Biochemist: The target is an ABM domain-containing protein: MTVEYIRYRIAEPDRRTAFEKAYAAAASHLYAAPQCLAYELSRGVEEPERYVLRIEWSSVHDHEQGFRHGPHFPPFLAEIRPYAGDVEEMTHYERTLVVDKRRM

The starting antibody Fv, numbered sequentially along each chain (HC and LC), is: VH: QVQLVQSGAEVKKPGASVKVSCKGSGYRFSTYKIHWVRQAPGQRLEWIGEISARDGETKYNQKFKGRVTLTVDISASTAYMELSSLRSEDTAVYYCARGNPFMPGSLSIWGQGTLVTVSS VL: DVVMTQSPLSLPVTPGEPASISCRSSQSLEEDDGNYDLNWYLQKPGQSPQLLIYGASFRFSGVPDRFSGSGSGTDFTLKISRVEAEDVGVYYCMQSEDDPNTFGQGTKVEIK

Co-folded model of the target and the binder:
Amino acid sequence: MTVEYIRYRIAEPDRRTAFEKAYAAAASHLYAAPQCLAYELSRGVEEPERYVLRIEWSSVHDHEQGFRHGPHFPPFLAEIRPYAGDVEEMTHYERTLVVDKRRM
Amino acid sequence: QVQLVQSGAEVKKPGASVKVSCKGSGYRFSTYKIHWVRQAPGQRLEWIGEISARDGETKYNQKFKGRVTLTVDISASTAYMELSSLRSEDTAVYYCARGNPFMPGSLSIWGQGTLVTVSS
Amino acid sequence: DVVMTQSPLSLPVTPGEPASISCRSSQSLEEDDGNYDLNWYLQKPGQSPQLLIYGASFRFSGVPDRFSGSGSGTDFTLKISRVEAEDVGVYYCMQSEDDPNTFGQGTKVEIK
């Protein structure tokens, strides 16, 4: 189980709503991809110009070889392409057993 | 202050090799591909190749057929370009540049350039 | 190799006036997904190139909105709506769709 974090800085306040809407549209392409197990876009509290997207992938291989070379990546990229230049970080982590889900 | 800092100018004779370094700072080096581009005097920019800073995977311009080797040292946040069998037409300023993870051909940050002079 | 052809090669401008630079590729840059890997760079005197436009039409972070890119297929345009003195230098288009990546000849923009 792999978790990817993508961090953005959306410097102009009037671009932030459009950014969130673009990811709402892009999310359907993540949902359609069998390699993507979960996604969540969060906006910074201390730094509201910053966002982090958390994506759970079945593995690094399935993300990079399956999703990135699969049919859902081009339409996903099309939605977020205006913001590709705003990426500050993109890294994979292996999820440990230190996890808890208390309630909905 | 995201930056790429390159090694200093080199003077070489034909047939020699040169190794140019490119140190990244102010960002997570492994996130981005590093590209190498050169500019001979009075000429357009010319793409040499790229390397993934994460896994060392490379892609080369076939024009340089076996003369160029790209490597990375992740622990030192440094990329290297070695060009062998130098010719006088290899005299150029050599740049490293950082790609974007979504748009890897878009070169958002450039090093200051390294002049390599090949003369007899 | 894909040949990139810019015009004009020299563009004298008056500050405050618009400028337009053309870039034409020897083959279509449009692929199956309709995306364009076409980029514009500015190399100011004595400096390294800097990215202005990626994906034919998207401004890189921090690039002023007086710069805009457009085009499709084989024909692409960079526009500067009101040239400022700091905009002088050589502008390059670059394609990254086909190996190897290739640049145009450059367009030198200078104050007349």
């Amino acid at each position: 189980m792999t978790v990817e974090y993508i961090r953005y800085r959306i410097a102009e306040p009037d671009r932030r709503t459009a950014f969130e809407k673009a990811y709402a549209a892009a999310a359907s392409h993540l949902y359609a991809a069998p390699q993507c197990l979960a996604y969540e876009l969060s906006r910074g509290v201390e730094e509201p110009e910053r966002y982090v997207l958390r994506i759970e992938w079945s593995s690094v291989h399935d993300h990079e070889q399956g999703f990135r070379h699969g049919p859902h990546f081009p339409p996903f990229l099309a939605e977020i392409r205006p913001y590709a230049g705003d990426v500050e970080e993109m890294t994979h982590y292996e999820r440990t057993l230190v996890v808890d889900k208390r309630r909905m | 202050q995201v930056q790429l800092v390159q090694s200093g100018a080199e003077v070489k004779k034909p047939g020699a090799s040169v190794k140019v370094s490119c140190k990244g700072s102010g960002y997570r080096f492994s996130t981005y591909k590093i590209h190498w581009v050169r500019q001979a005097p009075g000429q357009r920019l010319e793409w040499i190749g790229e390397i993934s800073a994460r896994d060392g995977e490379t892609k080369y311009n076939q024009k340089f057929k076996g003369r160029v080797t790209l490597t990375v040292d992740i622990s030192a946040s440094t990329a290297y370009m070695e060009l062998s069998s130098l010719r006088s037409e290899d005299t150029a300023v050599y740049y490293c540049a950082r790609g974007n993870p979504f748009m890897p051909g878009s070169l958002s940050i450039w090093g200051q350039g390294t002049l390599v002079t090949v003369s007899s | 190799d894909v040949v990139m052809t810019q015009s004009p090669l020299s563009l004298p401008v008056t500050p405050g006036e618009p400028a337009s630079i053309s870039c034409r590729s020897s083959q279509s840059l449009e692929e199956d997904d309709g995306n364009y890997d076409l980029n514009w760079y500015l190399q100011k005197p004595g400096q390294s190139p800097q990215l202005l436009i990626y994906g034919a039409s998207f401004r890189f972070s921090g690039v002023p909105d007086r710069f805009s890119g457009s085009g499709s297929g084989t024909d692409f345009t960079l526009k500067i709506s009101r040239v400022e003195a700091e905009d002088v230098g050589v502008y390059y288009c670059m394609q990254s769709e086909d190996d190897p990546n290739t640049f145009g000849q450059g367009t030198k923009v200078e104050i007349k």

Structural biologist: All structures and binding outcomes here are predictions, with no measurements behind them.

Biochemist: What does HC R54K + LC D33L do?

Structural biologist: HC Arg54 forms a salt bridge with target Glu64, and LC Asp33 rests against target Pro74. The design ranks worse than the start and has no reliable pose. Lysine keeps the charge, so either charge alone is insufficient or the leucine is unfavorable.

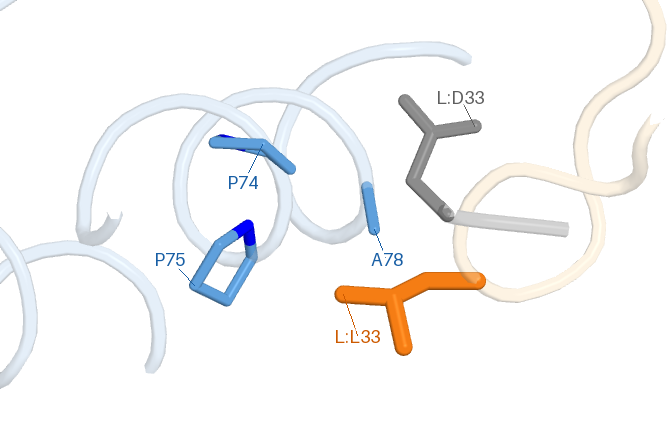
LC D33L overlaid on the earlier pose near target Pro74, Pro75 and Ala78, with the old side chain gray, the new orange and the target blue. Dashes in these pictures mark polar contacts in a single prediction; the description keeps to bonds found in a majority of the models.

Biochemist: And HC F102T + LC S61T?

Structural biologist: HC Phe102 sits among hydrophobic target residues, including Ile6, Leu77, Ile80 and Met90; LC Ser61 grazes target Gly85 and Asp86. The predicted effect is strongly negative. Placement becomes uncertain, plausibly because small, polar threonine cannot fill that pocket.

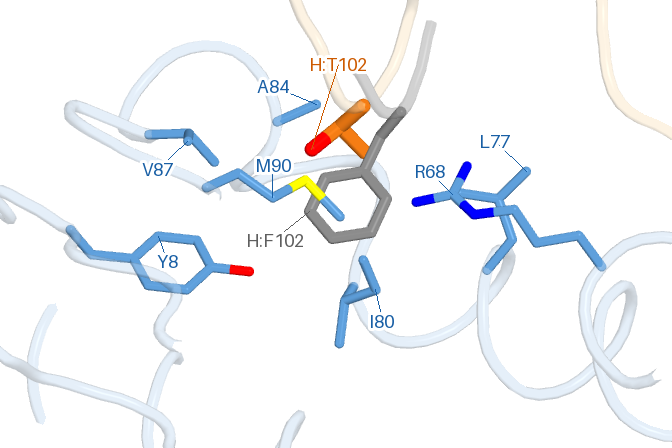
HC F102T near target Leu77, Ile80 and Met90.

Biochemist: What about HC R28A?

Structural biologist: The arginine forms a salt bridge with target Glu89. Its replacement is predicted to be advantageous, giving the best design so far. Alanine contacts target Thr91, and HC Arg54 gains packing against target Glu64. A shorter side chain may let the loop settle closer.

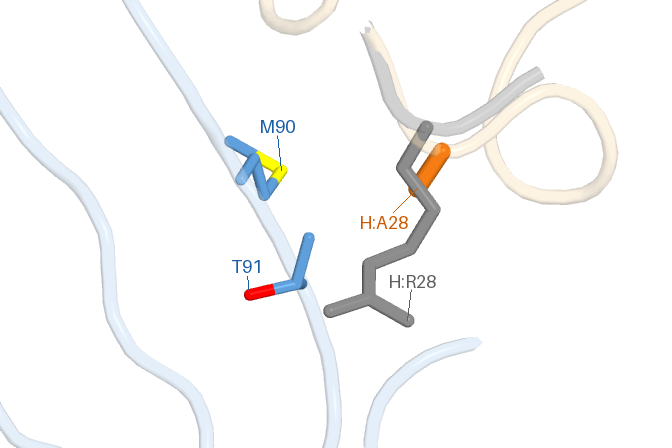
HC R28A near target Met90 and Thr91, with the old binder overlaid on the new pose.

Biochemist: Building on that, HC R54Y + HC F102M?

Structural biologist: The arginine meets target Val60 and Glu64, while the phenylalanine fills the pocket. This design is inferior by the score. Tyrosine keeps the packing without the salt bridge, methionine reaches less of the pocket, and hydrogen bonds to target Arg68 and Ala84 disappear. Any of these losses could contribute.

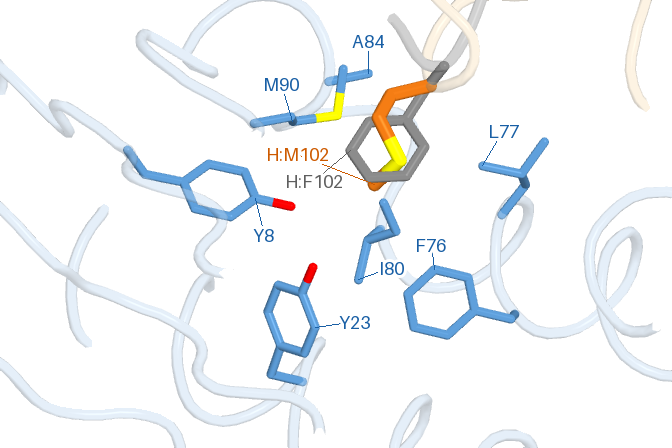
HC F102M near target Phe76, Leu77, Ile80 and Met90.

Biochemist: How does HC Y32D + HC F102T fare?

Structural biologist: HC Tyr32 brushes target Glu89 and Met90, and HC Phe102 occupies the pocket. The pair ranks far worse, with no dependable pose. Lost hydrophobic bulk is again a likely cause, and aspartate might also repel target Glu89.

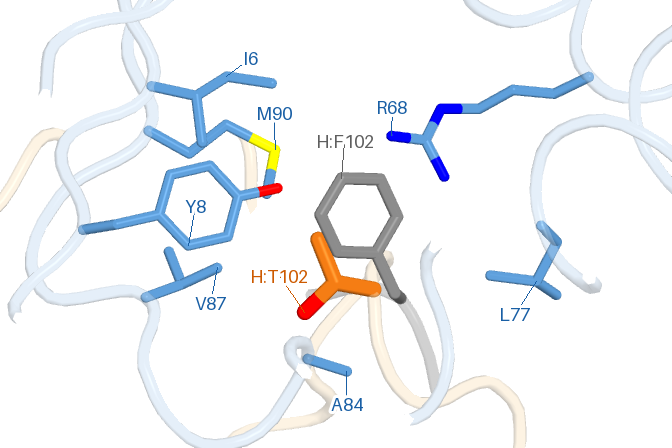
HC F102T near target Ile6, Leu77 and Val87.

Biochemist: And HC F102I + LC D99L?

Structural biologist: The phenylalanine spans the pocket, whereas LC Asp99 has no lasting target contact. The predicted effect is negative. Leucine finds no partner, and isoleucine reaches only target Ile80, Ala84 and Val87, suggesting that the pocket needs size and shape as well as hydrophobicity.

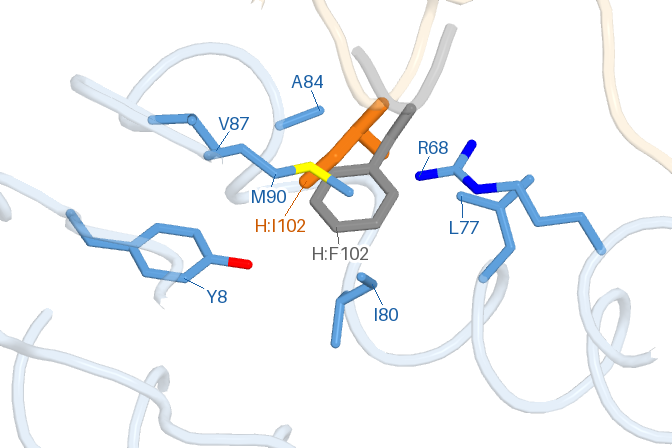
HC F102I near target Ile80, Ala84 and Val87.

Biochemist: What happens with HC Y32N + LC Y54T?

Structural biologist: HC Tyr32 makes only glancing contact, but the framework residue LC Tyr54 hydrogen-bonds to the target backbone at Arg81, Pro82, Ala84 and Gly85. This is predicted to be very damaging. Asparagine makes no stable contact and threonine merely leans on target Arg81, so the missing hydrogen bonds probably matter.

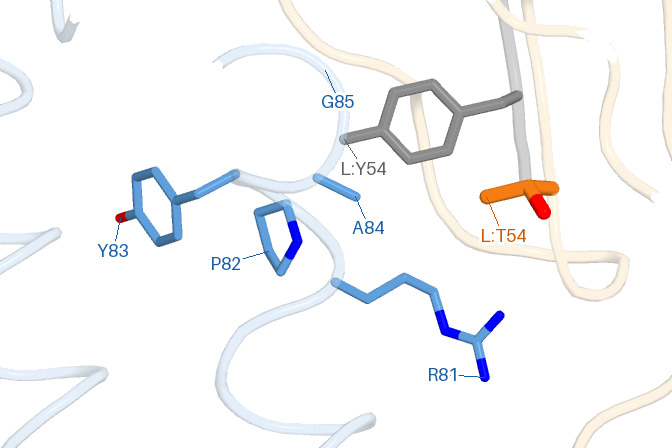
LC Y54T near target Arg81, Pro82, Ala84 and Gly85.

Biochemist: And HC R54H + LC Y54W?

Structural biologist: HC Arg54 pairs with target Glu64, and LC Tyr54 holds that backbone stretch. The design is far inferior by the score and cannot be placed reliably. Mostly neutral histidine and bulky tryptophan, which lacks the hydroxyl, may undo both interactions.

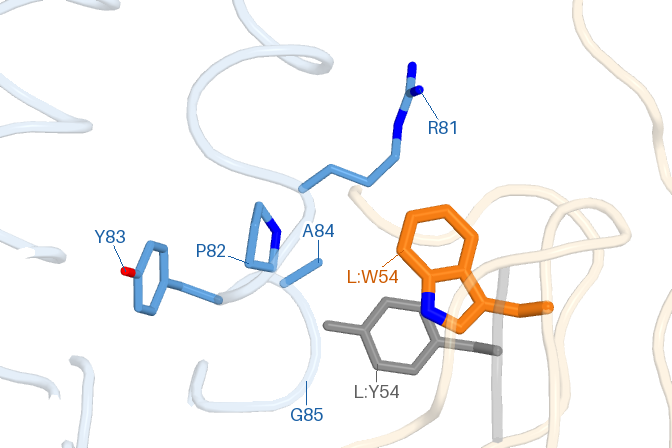
LC Y54W beside target Arg81 through Gly85.

Biochemist: What does HC Y32A do alone?

Structural biologist: The tyrosine skims target Glu89 and Met90. Its replacement is predicted to be tolerated, ranking about level, and is not kept. Alanine has no persistent contact, so the tyrosine apparently contributes little here.

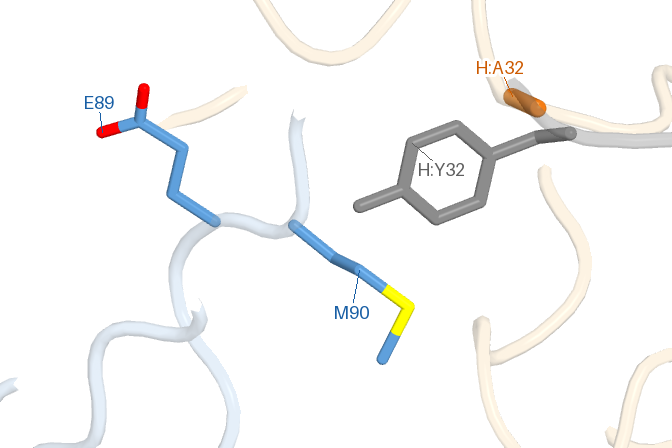
HC Y32A near target Glu89 and Met90.

Biochemist: How about LC Y54L + LC F60S?

Structural biologist: Both rings lie against target Gly85, with the tyrosine also bonding to the target backbone. This ranks much worse. No trustworthy pose emerges, but leucine's side chain cannot make those bonds, and serine probably covers less surface.

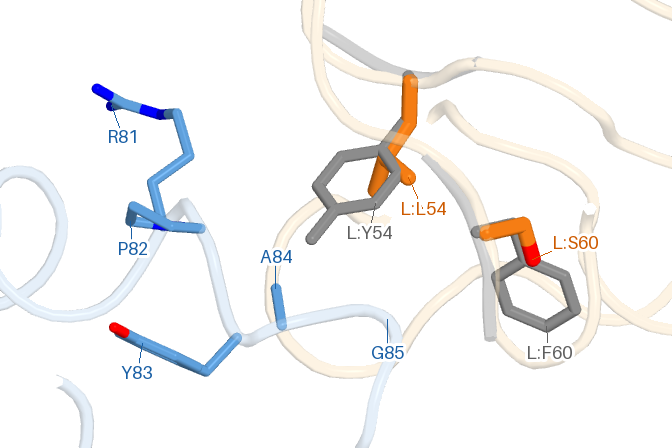
LC Y54L + LC F60S overlaid on the earlier pose beside target Arg81 through Gly85.

Biochemist: And LC Y54I + LC F58R?

Structural biologist: Beside the tyrosine's backbone bonds, LC Phe58 covers target Arg81 and Pro82. The predicted effect is sharply negative, and the pose is unresolved. Isoleucine lacks the hydroxyl, and the new arginine may repel target Arg81.

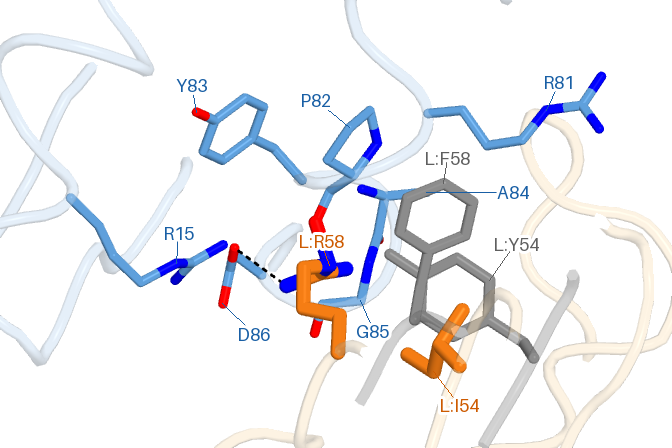
LC Y54I + LC F58R near target Arg81, Pro82 and Gly85.

Biochemist: What comes of HC Y32S + HC N100L?

Structural biologist: The tyrosine lightly touches target Glu89 and Met90; HC Asn100 hydrogen-bonds to the backbone of target Ala84. The ranking is essentially unchanged, and neither replacement is kept. Serine has no steady partner, while leucine meets target Gly85, perhaps offsetting the lost bond.

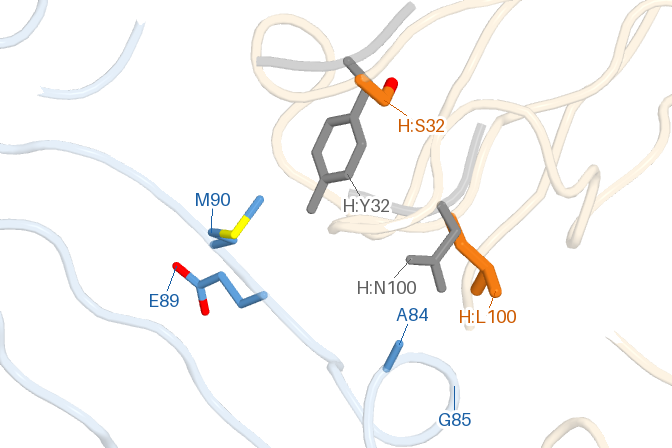
HC Y32S + HC N100L near target Ala84, Gly85, Glu89 and Met90.

Biochemist: And LC D33A + LC Y54W?

Structural biologist: In the best design so far, LC Asp33 forms a salt bridge with target Arg81, whose backbone bonds to LC Tyr54. The pair is predicted to be highly damaging. With no clear pose, I can only infer that the lost charge or the larger ring disrupts this patch.

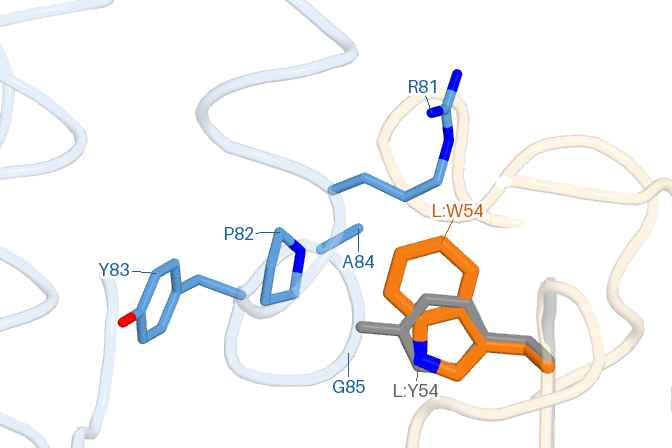
LC Y54W overlaid on the earlier pose beside target Arg81 through Gly85.

Biochemist: What about HC Y32F + LC F60V?

Structural biologist: HC Tyr32 grazes target Glu89 and Met90, and LC Phe60 rests on target Gly85. This design is superior by the score, so both replacements carry forward. The new phenylalanine brushes target Val87 and Glu88, while valine makes no lasting contact. The pose shifts, bringing HC Ala28, Met103 and Pro104 against target Glu89, Ala84 and Leu77 respectively. That repacking may outweigh losses such as the hydrogen bond to target Arg68, though neither replacement can be credited alone.

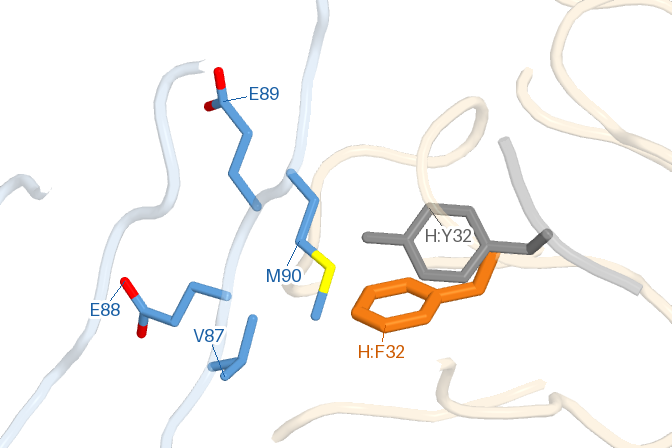
HC Y32F beside target Val87 through Met90.

Biochemist: From there, HC R54Y + LC D33M?

Structural biologist: The arginine pairs with target Glu64, and the aspartate now touches target Pro74. The result ranks far worse. Tyrosine meets target Val60, while methionine contacts target Pro74 and Pro75 and bonds through its backbone to target Arg81. These gains seemingly fail to make up for the salt bridge.

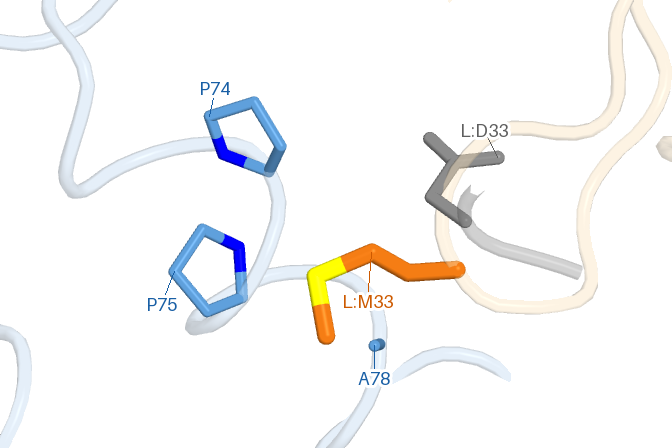
LC D33M near target Pro74, Pro75 and Ala78, with the old binder overlaid on the new pose.

Biochemist: And HC R54Q + HC N100D?

Structural biologist: The old residues engage target Glu64 and the backbone of target Ala84, respectively. The predicted effect is negative. In a shifted pose, glutamine hydrogen-bonds to target Gln65 and aspartate has no stable partner. Losing either original interaction could be responsible.

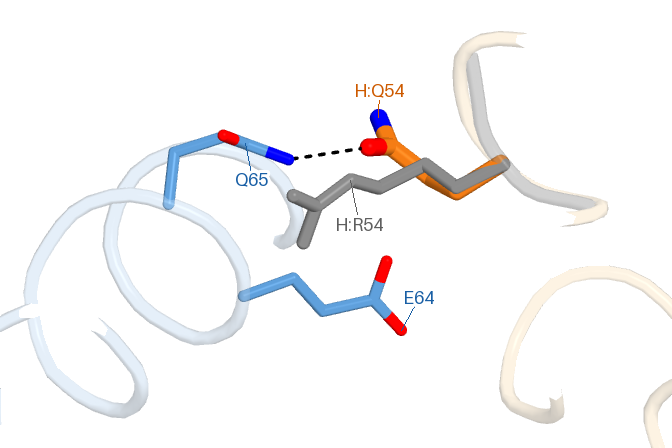
HC R54Q near target Glu64 and Gln65, with the old binder overlaid on the new pose.

Biochemist: How does HC T31S + LC D33N fare?

Structural biologist: HC Thr31 lies against target Glu89 and Met90, bonding to the latter's backbone; LC Asp33 touches target Pro74. The design ranks better, and both replacements stay. Those contacts persist, and HC Phe32 now packs against target Glu88. Smaller serine may allow a closer fit, but the contacts explain little, and removing the aspartate's charge could also matter.

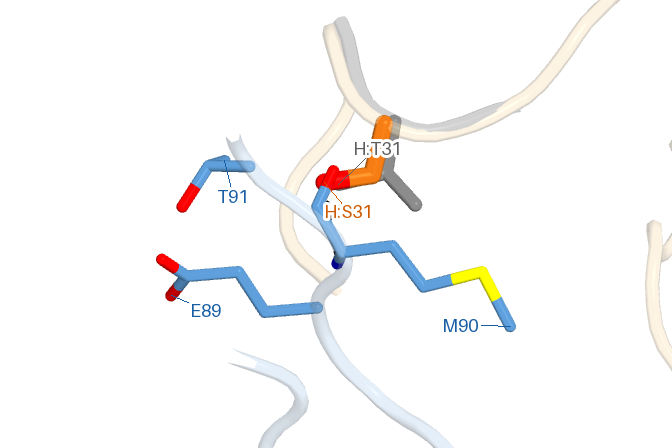
HC T31S near target Glu89, Met90 and Thr91.

Biochemist: Which design is best overall?

Structural biologist: HC R28A + HC T31S + HC Y32F + LC D33N + LC F60V ranks far better than the start, with a confidently predicted interface: VH: QVQLVQSGAEVKKPGASVKVSCKGSGYAFSSFKIHWVRQAPGQRLEWIGEISARDGETKYNQKFKGRVTLTVDISASTAYMELSSLRSEDTAVYYCARGNPFMPGSLSIWGQGTLVTVSS VL: DVVMTQSPLSLPVTPGEPASISCRSSQSLEEDNGNYDLNWYLQKPGQSPQLLIYGASFRVSGVPDRFSGSGSGTDFTLKISRVEAEDVGVYYCMQSEDDPNTFGQGTKVEIK

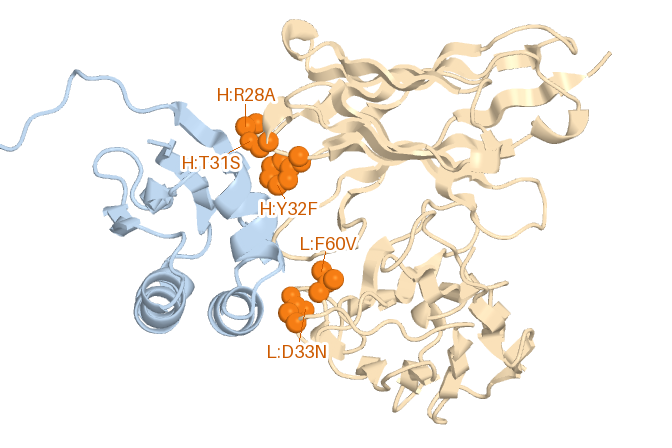
The final complex, with the target pale blue, the binder pale orange and side chains that differ from the start as orange spheres.

Biochemist: What does this target want from a binder?

Structural biologist: The predictions favor a large aromatic side chain, HC Phe102, in the pocket around target Leu77, Ile80 and Met90, and a long positive one, HC Arg54, opposite target Glu64. Along target Val87 through Met90, they prefer small HC Ala28 and Ser31 beside nonpolar HC Phe32. Neutral LC Asn33 suits target Pro74, and aromatic LC Phe58 covers target Arg81. They also favor keeping LC Tyr54, although its backbone bonds are not among the final contacts.

Avoid shrinking HC Phe102, exchanging HC Arg54 or replacing LC Tyr54. Every design that does so ranks worse, though each carries a second replacement, so this advice rests on recurring patterns rather than isolated effects.